Researcher: The target is a hemerythrin-like domain-containing protein from a Rhodospirillaceae bacterium, possibly just one domain of it. The site is a patch of helices and neighbouring loops, and the binder is a nanobody, numbered sequentially along its chain.

Target: MASKIGFVEWQDSFELGYQPLDDSRRFLVESLNDLSRALGDGDYSEGGRLSLRFINAARRHFAREEDILEVIEFPGREDHKAHHGKLITIAKNLEKLCQDHPDPEDVNRGFLELMNMLLDDVIQGDQDFRDYLPRD

Starting nanobody: QVQLQESGGGLVQAGGSLRLSCAASGSLFRLVRMGWYRQAPGKQRELVAAIFRRGPTSYANSVKGRFTISRDNAANTVYLQMNSLKPEDTAVYYCNVIDVDRSGEFVHYWGQGTQVTVSS

The predicted pose of the binder on its target:
């Protein structure tokens, strides 16, 4: 049975133009895709491990981003912090779904929720502060 | 080191105008934000206006529509045009810049401050 779980291809339109943040954002997308491959193969033990890896990478990235937004006093910084918290909660739920008798439908739904949150609310939402960053 | 040279403060009647300038020089890598803070006697320092290298601006609500911030990126200079001045604008105005150094650290630099006094 072919995998139905989607992948994210990095696009130029995702770029903020500030390499330290873009590098960690690329790593998050790569980690999401590795997770997608494991879940598509039905390897829920690996899916759990990769969910934790994603969580840890996301926390490091969000800490750096939030520090920058605080220093520059970005007006929308509290909204971004709230979205970061939601993403972490979604990823933790997915990790839990990969444990103890995983249900493939629940796992797939949890992954799609994570993918949509990363793309729509984090990757695209970060464009709100793109012009506040050093870009040259 | 980094030097911030402020100018343009002084005494002015209510309803008048002043233009503050601040030129940044020295070991700067990427000046991402330049701006002005003010501190009145007995009050905490507050952000008045900021401008980012790519253009975004922000203003304290109390100065919107009266103050305009601008920058000359070639001269590393920020300006604050203050119109329709009120006595409550009386404060020491501090130039502030944020540089992002080669290690990626965001570093604030502060001017010495220039007094603005608005008489009624």
């Amino acid at each position: 049975m072919a995998s139905k779980i989607g992948f994210v291809e990095w696009q130029d339109s995702f770029e903020l133009g500030y390499q330290p943040l873009d590098d960690s954002r690329r790593f998050l997308v790569e980690s999401l895709n590795d997770l997608s491959r494991a879940l598509g193969d039905g390897d829920y033990s690996e899916g759990g491990r990769l969910s934790l890896r994603f969580i840890n990478a996301a926390r490091r990235h969000f800490a750096r981003e939030e520090d920058i937004l605080e220093v520059i006093e970005f007006p929308g910084r509290e909204d971004h912090k709230a979205h970061h918290g939601k993403l972490i909660t979604i990823a933790k739920n997915l990790e839990k779904l990969c444990q103890d008798h995983p249900d493939p439908e629940d796992v797939n739904r949890g992954f799609l929720e994570l993918m949509n949150m990363l793309l729509d609310d984090v990757i695209q939402g970060d464009q709100d502060f793109r012009d506040y960053l050093p870009r040259d | 080191q980094v030097q911030l040279q402020e100018s343009g403060g002084g005494l002015v009647q209510a309803g008048g105008s002043l233009r503050l300038s601040c030129a940044a020089s020295g070991s700067l890598f990427r000046l991402v934000r330049m701006g002005w803070y003010r501190q009145a006697p007995g009050k905490q320092r507050e952000l008045v206006a900021a401008i980012f290298r790519r253009g975004p601006t922000s203003y304290a609500n109390s100065v919107k529509g009266r103050f305009t911030i601008s920058r000359d990126n070639a001269a590393n200079t920020v300006y604050l045009q203050m119109n329709s001045l009120k006595p409550e604008d009386t404060a020491v105005y501090y130039c502030n810049v944020i540089d992002v150094d080669r290690s990626g650290e965001f570093v604030h630099y502060w001017g010495q401050g220039t007094q603005v006094t608005v008489s009624s």

How do they meet?

Modeller: The structures and binding effects, however believable, are predictions and not measurements. The binder's CDR3 lays I98, V100 and F106 over a hydrophobic patch of target I68, V71, I72 and P134. Binder R30 and V32 in CDR1 also touch that proline, while R33 and framework Y37 engage target E73. CDR2 covers target D131 and Y132.

Researcher: What does R54→S/I98→V do?

Modeller: Computed binding goes down. Serine in CDR2 hydrogen-bonds to the backbone of target D131 and avoids the like charge of target R135, but gives up arginine's packing against both. The shorter valine only grazes target V71. Either loss could be responsible.

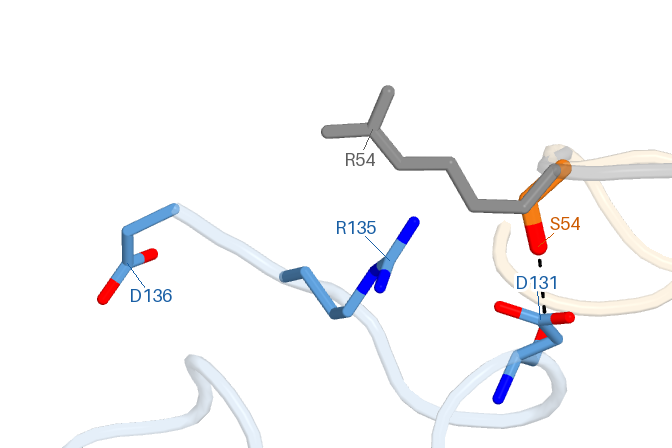
R54→S near target D131 and R135, with the old side chain gray, the new one orange and target residues blue. Only one of the repeated predictions is pictured each time, with dashes for its possible hydrogen bonds; the text counts only contacts that most of the models share.

Researcher: And P56→Y?

Modeller: Predicted affinity falls sharply, and the model cannot place the nanobody reliably. The compact CDR2 proline rests against target D131 and Y132, where a large aromatic ring may not fit.

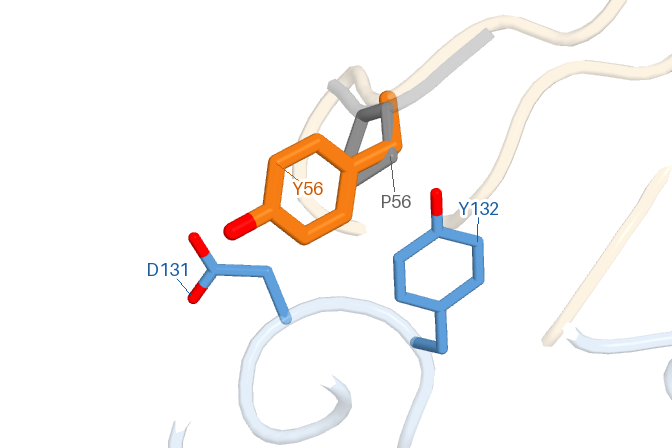
P56→Y laid onto the earlier design's pose, beside target D131 and Y132.

Researcher: What about F52→D/P56→A?

Modeller: This mutant scores far below the start, with no dependable complex. Binder F52 lies against target I72 and Y132, and aspartate would be costly to bury there. The alanine's share cannot be separated out.

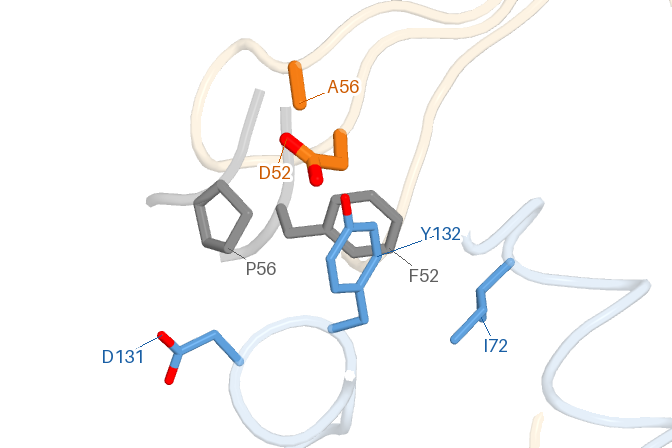
F52→D/P56→A with target I72, D131 and Y132.

Researcher: How does I98→K fare?

Modeller: It is much less likely to bind, by the model, and its placement is uncertain. The isoleucine touches target V71, which probably offers no compensation for stripping water from a charged lysine.

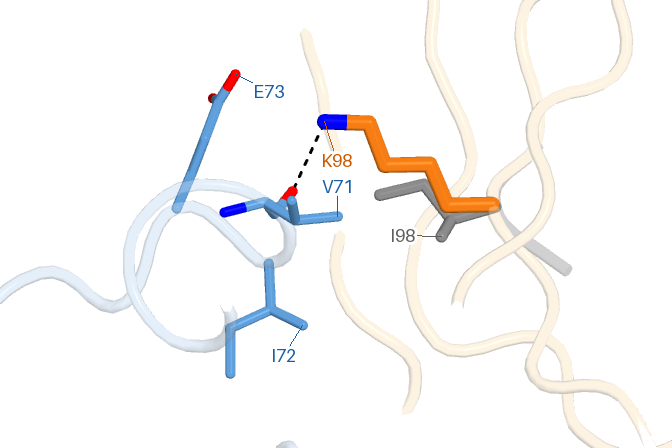
I98→K beside target V71, I72 and E73.

Researcher: And F52→M/R54→N/I98→F/F106→W?

Modeller: Computed binding drops steeply, with no trustworthy arrangement. Larger CDR3 rings might crowd target V71 and I72, but CDR2 simultaneously loses an aromatic ring and a long arginine, so the cause stays open.

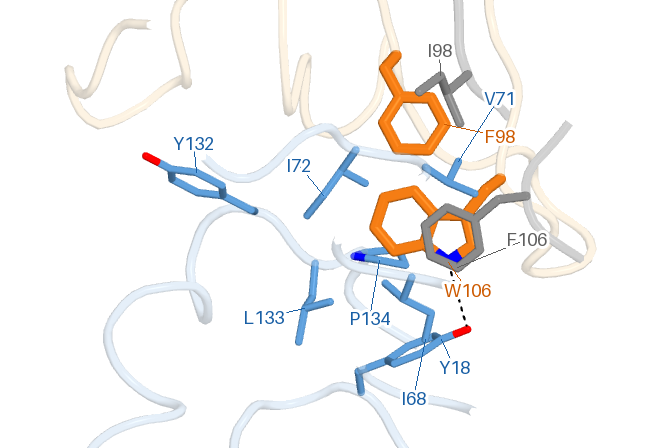
F106→W and I98→F near target I68, V71, I72 and P134.

Researcher: What happens with R53→I?

Modeller: Predicted affinity rises, making this the best design so far. The CDR2 arginine has no steady contact, whereas isoleucine brushes target L133, P134 and R135. Neighbouring binder R54 gains hydrogen bonds to the backbones of target L16 and R130, despite nearing R130's like charge. Removing a positive charge near target R135 may help the loop settle.

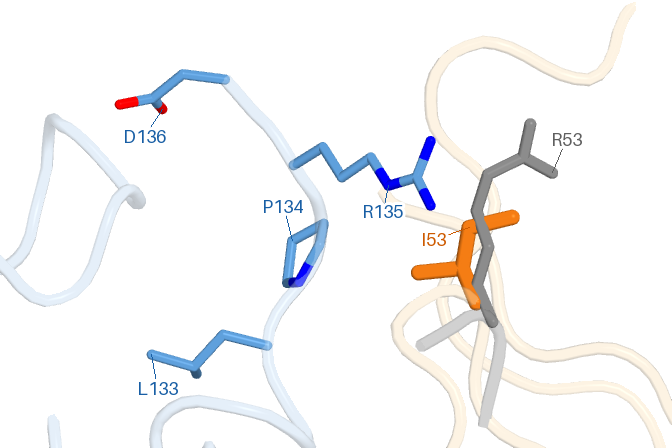
R53→I near target L133, P134 and R135.

Researcher: On that background, V100→L/D101→G/V107→L/H108→F?

Modeller: It scores far below the R53→I design. Leucine 100 still meets target P134, phenylalanine 108 presses closer to target V71, and positions 101 and 107 remain without steady contacts. Elsewhere, binder R30 leaves target P134 for the R135 backbone, R54 loses packing with target L133, and F106 loses target Y18. These CDR3 changes may disturb the wider fit.

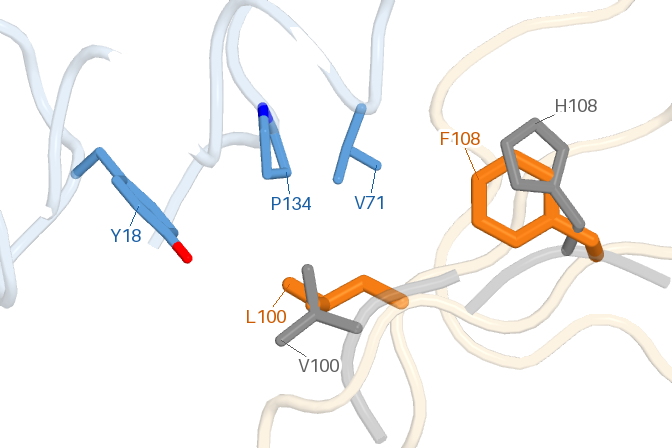
V100→L and H108→F with target Y18, V71 and P134.

Researcher: What about R33→K/R54→A?

Modeller: Computed binding goes down. Lysine keeps the salt bridge to target E73 and adds a hydrogen bond to the target I72 backbone. Alanine still touches target D131 but cannot replace arginine's hydrogen bonds to the target backbone around L16, G17, R130, L133 and P134. That looks the likelier cost, though it is not isolated.

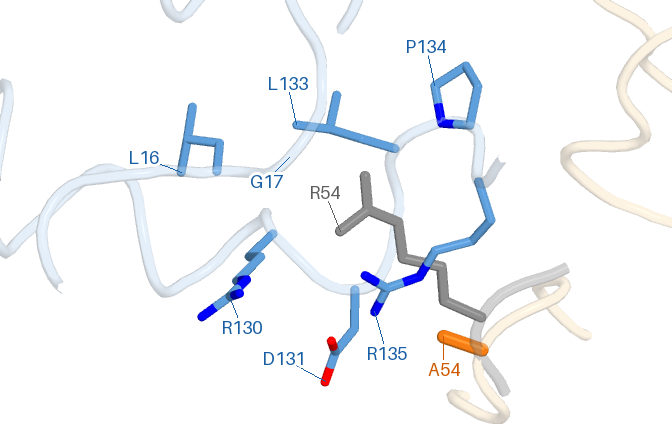
R54→A with target L16, G17 and R130, among others.

Researcher: And R30→Y/F52→V/V100→F/F106→Y?

Modeller: Predicted affinity falls a long way, and no clear binding mode emerges. Binder positions 30, 100 and 106 all touch target P134, so added bulk may crowd it. Valine 52 also offers target I72 and Y132 less surface.

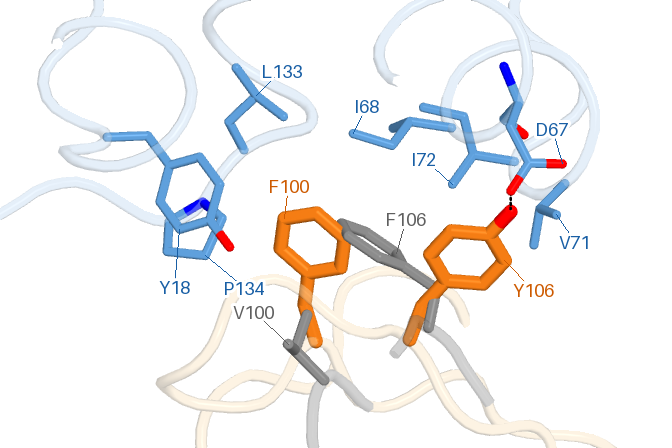
F106→Y and V100→F near target Y18, V71, I72 and P134.

Researcher: What does F52→Y/G104→W give?

Modeller: It is more likely to bind, by the model, and becomes the best design so far. Tyrosine keeps the ring against target I72 and Y132 and adds a hydrogen bond to the I72 backbone. In CDR3, glycine only skims target Y18, while tryptophan spreads over target Y18, Q19 and P20, its backbone hydrogen-bonding to Y18. Binder F106 loses target P134 and R54 its bond to target L16. Either mutation could supply the net gain.

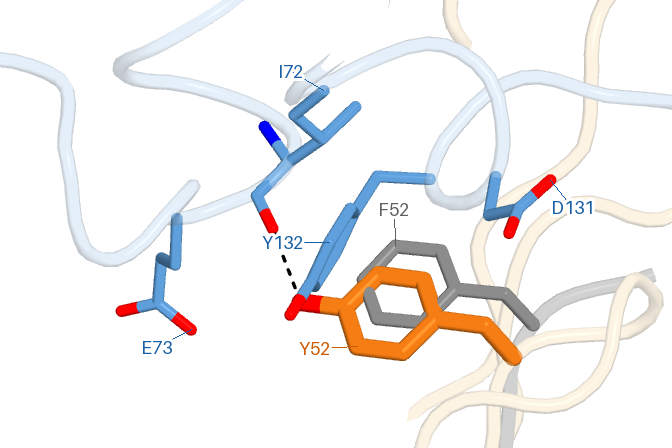
F52→Y with target I72, E73, D131 and Y132.

Researcher: From there, R30→P/V32→I/Y52→W/R54→A?

Modeller: Computed binding plunges, leaving the docking unresolved. Binder Y52's hydroxyl disappears, as do R54's salt bridge to target D131 and hydrogen bond to the target R130 backbone. Proline could also reshape CDR1 beside target P134.

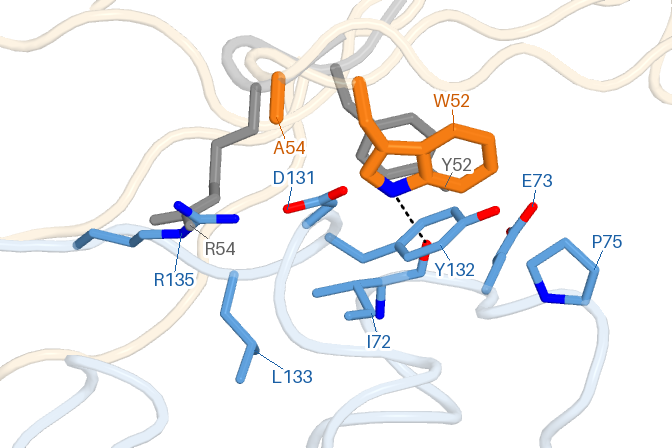
Y52→W and R54→A near target I72, D131, Y132 and R135.

Researcher: How about R30→E/H108→Q?

Modeller: The mutant scores below the best design so far. Glutamate still lies against target P134, but glutamine makes only glancing contact with target V71, where histidine sits snugly. Binder I53 loses target R135 and V100 loses target Y18. Hydrogen bonds gained by binder R33 and Y52 apparently do not compensate.

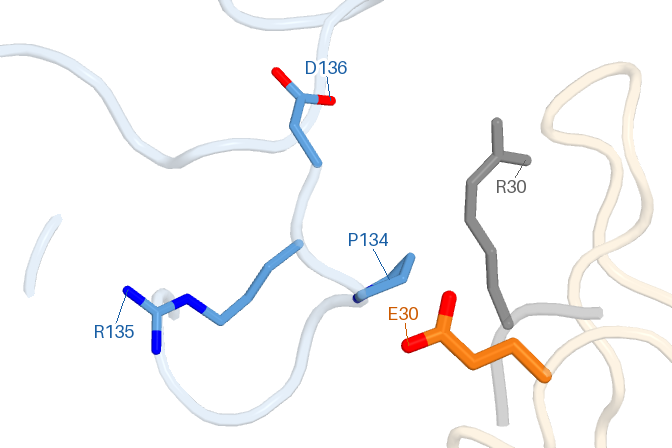
R30→E beside target P134, R135 and D136.

Researcher: And R30→H/V32→P/R54→L/P56→T?

Modeller: By the model, it is far less likely to bind, and it finds no settled position. Leucine cannot reproduce arginine's polar contacts with target R130 and D131, and moving prolines in and out may alter both CDR1 and CDR2. No one mutation can be blamed.

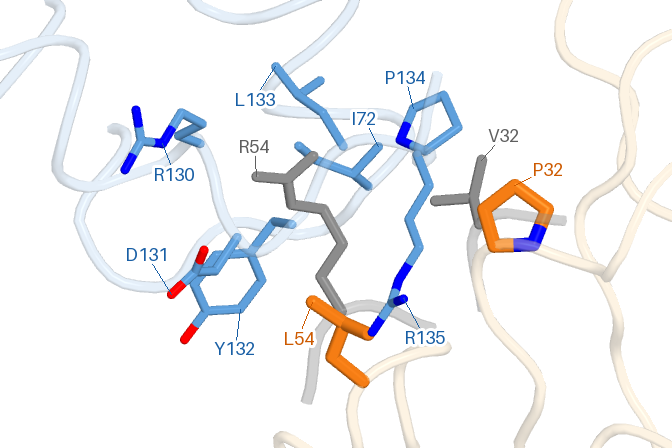
R54→L and V32→P laid onto the earlier design's pose, near target R130, D131 and P134.

Researcher: What about R33→H/V100→M?

Modeller: Predicted affinity falls sharply. Histidine, shorter and mostly neutral, loses the salt bridge to target E73 and just brushes target I72. Methionine retains valine's contacts with target Y18 and P134, though binder I53, W104 and F106 each lose some packing. The missing salt bridge is a plausible cause, but methionine may contribute.

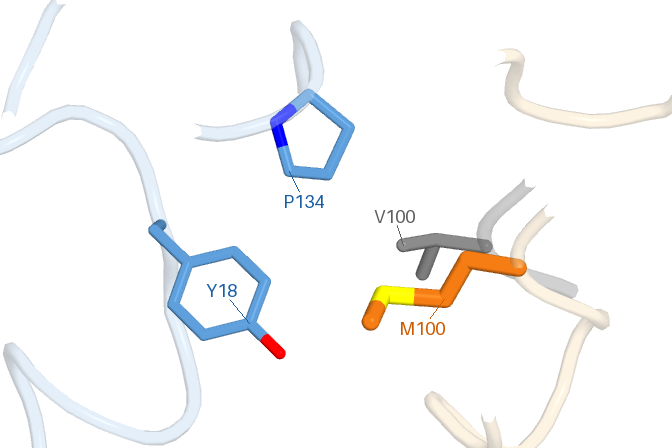
V100→M with target Y18 and P134.

Researcher: And R30→S/Y52→V/R54→Y/V100→Y?

Modeller: It scores far lower, without a credible complex. Valine removes the ring and hydroxyl facing target I72, tyrosine 54 forfeits the salt bridge to target D131, and tyrosine 100 may be too large beside target P134. Their effects are entangled.

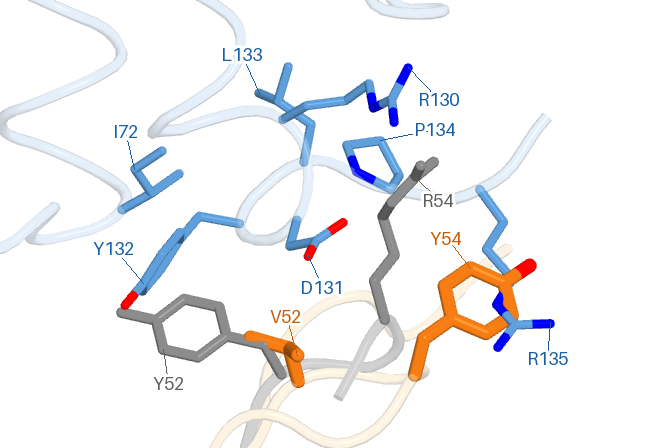
R54→Y and Y52→V laid onto the earlier design's pose, near target I72, D131 and Y132.

Researcher: What comes of L31→Y/V100→I?

Modeller: Computed binding goes down, although the mutated positions keep their contacts: 31 grazes target P134, and 100 meets target Y18 and P134. Elsewhere, binder R54 and W104 lose hydrogen bonds to target R130 and Y18 respectively, and I53 loses target R135. The extra bulk may shift the loops.

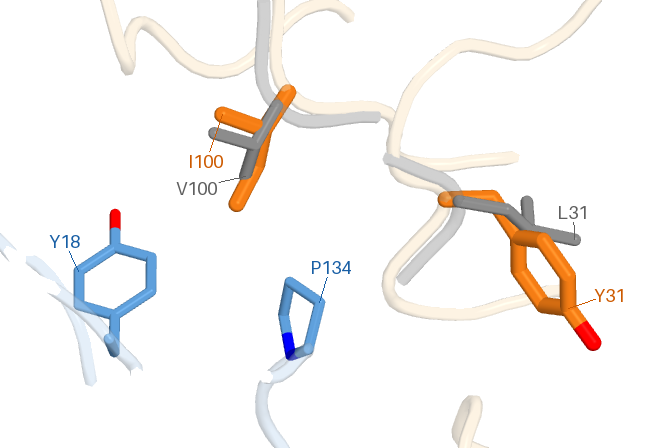
V100→I and L31→Y with target Y18 and P134.

Researcher: And Y52→A/I53→E?

Modeller: Predicted affinity drops heavily, and the model gives no firm placement. Glutamate could in principle pair with target R135, which the isoleucine touches. Any such benefit may be swamped by alanine leaving target I72 and Y132 uncovered, or glutamate may itself be unfavorable.

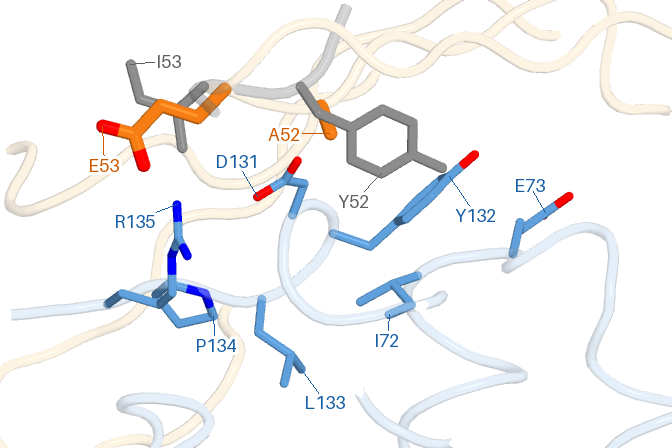
Y52→A/I53→E near target I72, Y132 and R135.

Researcher: What does P56→A/S58→N/I98→L/W104→G do?

Modeller: It scores above the best design so far and replaces it. Alanine keeps proline's contacts with target D131 and Y132. Asparagine hydrogen-bonds to the target E73 backbone, where serine has no steady contact. Leucine sits against target V71 and I72, where isoleucine now only skims V71. Restoring glycine 104 gives up the contacts with target Y18, Q19 and P20, while binder R54 bonds to the target L16 and G17 backbones again. The gain belongs to the combination.

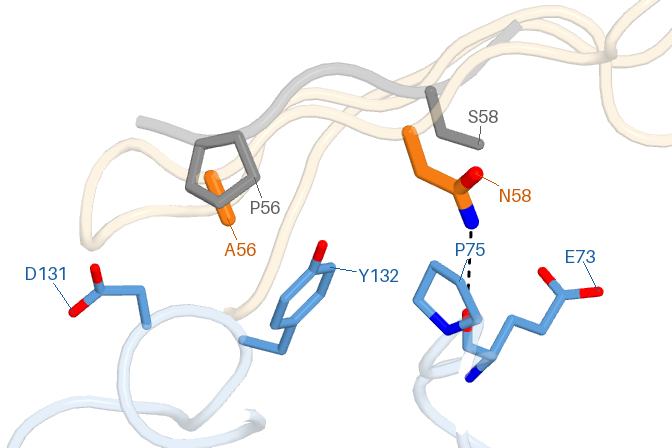
P56→A and S58→N with target E73, P75, D131 and Y132.

Researcher: Which design is best overall?

Modeller: That one, carrying F52→Y/R53→I/P56→A/S58→N/I98→L relative to the start. Its predicted affinity is far higher, and its interface is modelled with confidence.

Final nanobody: QVQLQESGGGLVQAGGSLRLSCAASGSLFRLVRMGWYRQAPGKQRELVAAIYIRGATNYANSVKGRFTISRDNAANTVYLQMNSLKPEDTAVYYCNVLDVDRSGEFVHYWGQGTQVTVSS

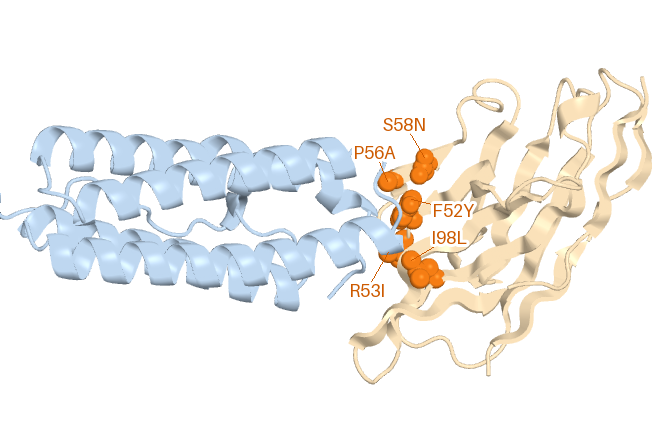
The whole final complex, with the target pale blue, the binder pale orange and side chains that differ from the start as orange spheres.

Researcher: So what does this target want from a binder?

Modeller: The predictions favor closely fitted hydrophobic side chains over target I68, V71, I72 and P134, supplied by binder V32, L98, V100 and F106. At binder 52 they favor phenylalanine or tyrosine against target I72 and Y132, with tyrosine adding a hydrogen bond. They prefer isoleucine to arginine at 53 and a compact residue at 56.

Around that core, they favor a long positive side chain at binder 33 for target E73, supported by binder Y37 and N58, and arginine at 54 to reach the target backbone. Tryptophan at 104 appears dispensable.

The clearest things to avoid are lysine at binder 98 and tyrosine at 56. Mutants that lose the ring at 52, replace R54 or enlarge V100 also consistently score lower, though always alongside other mutations.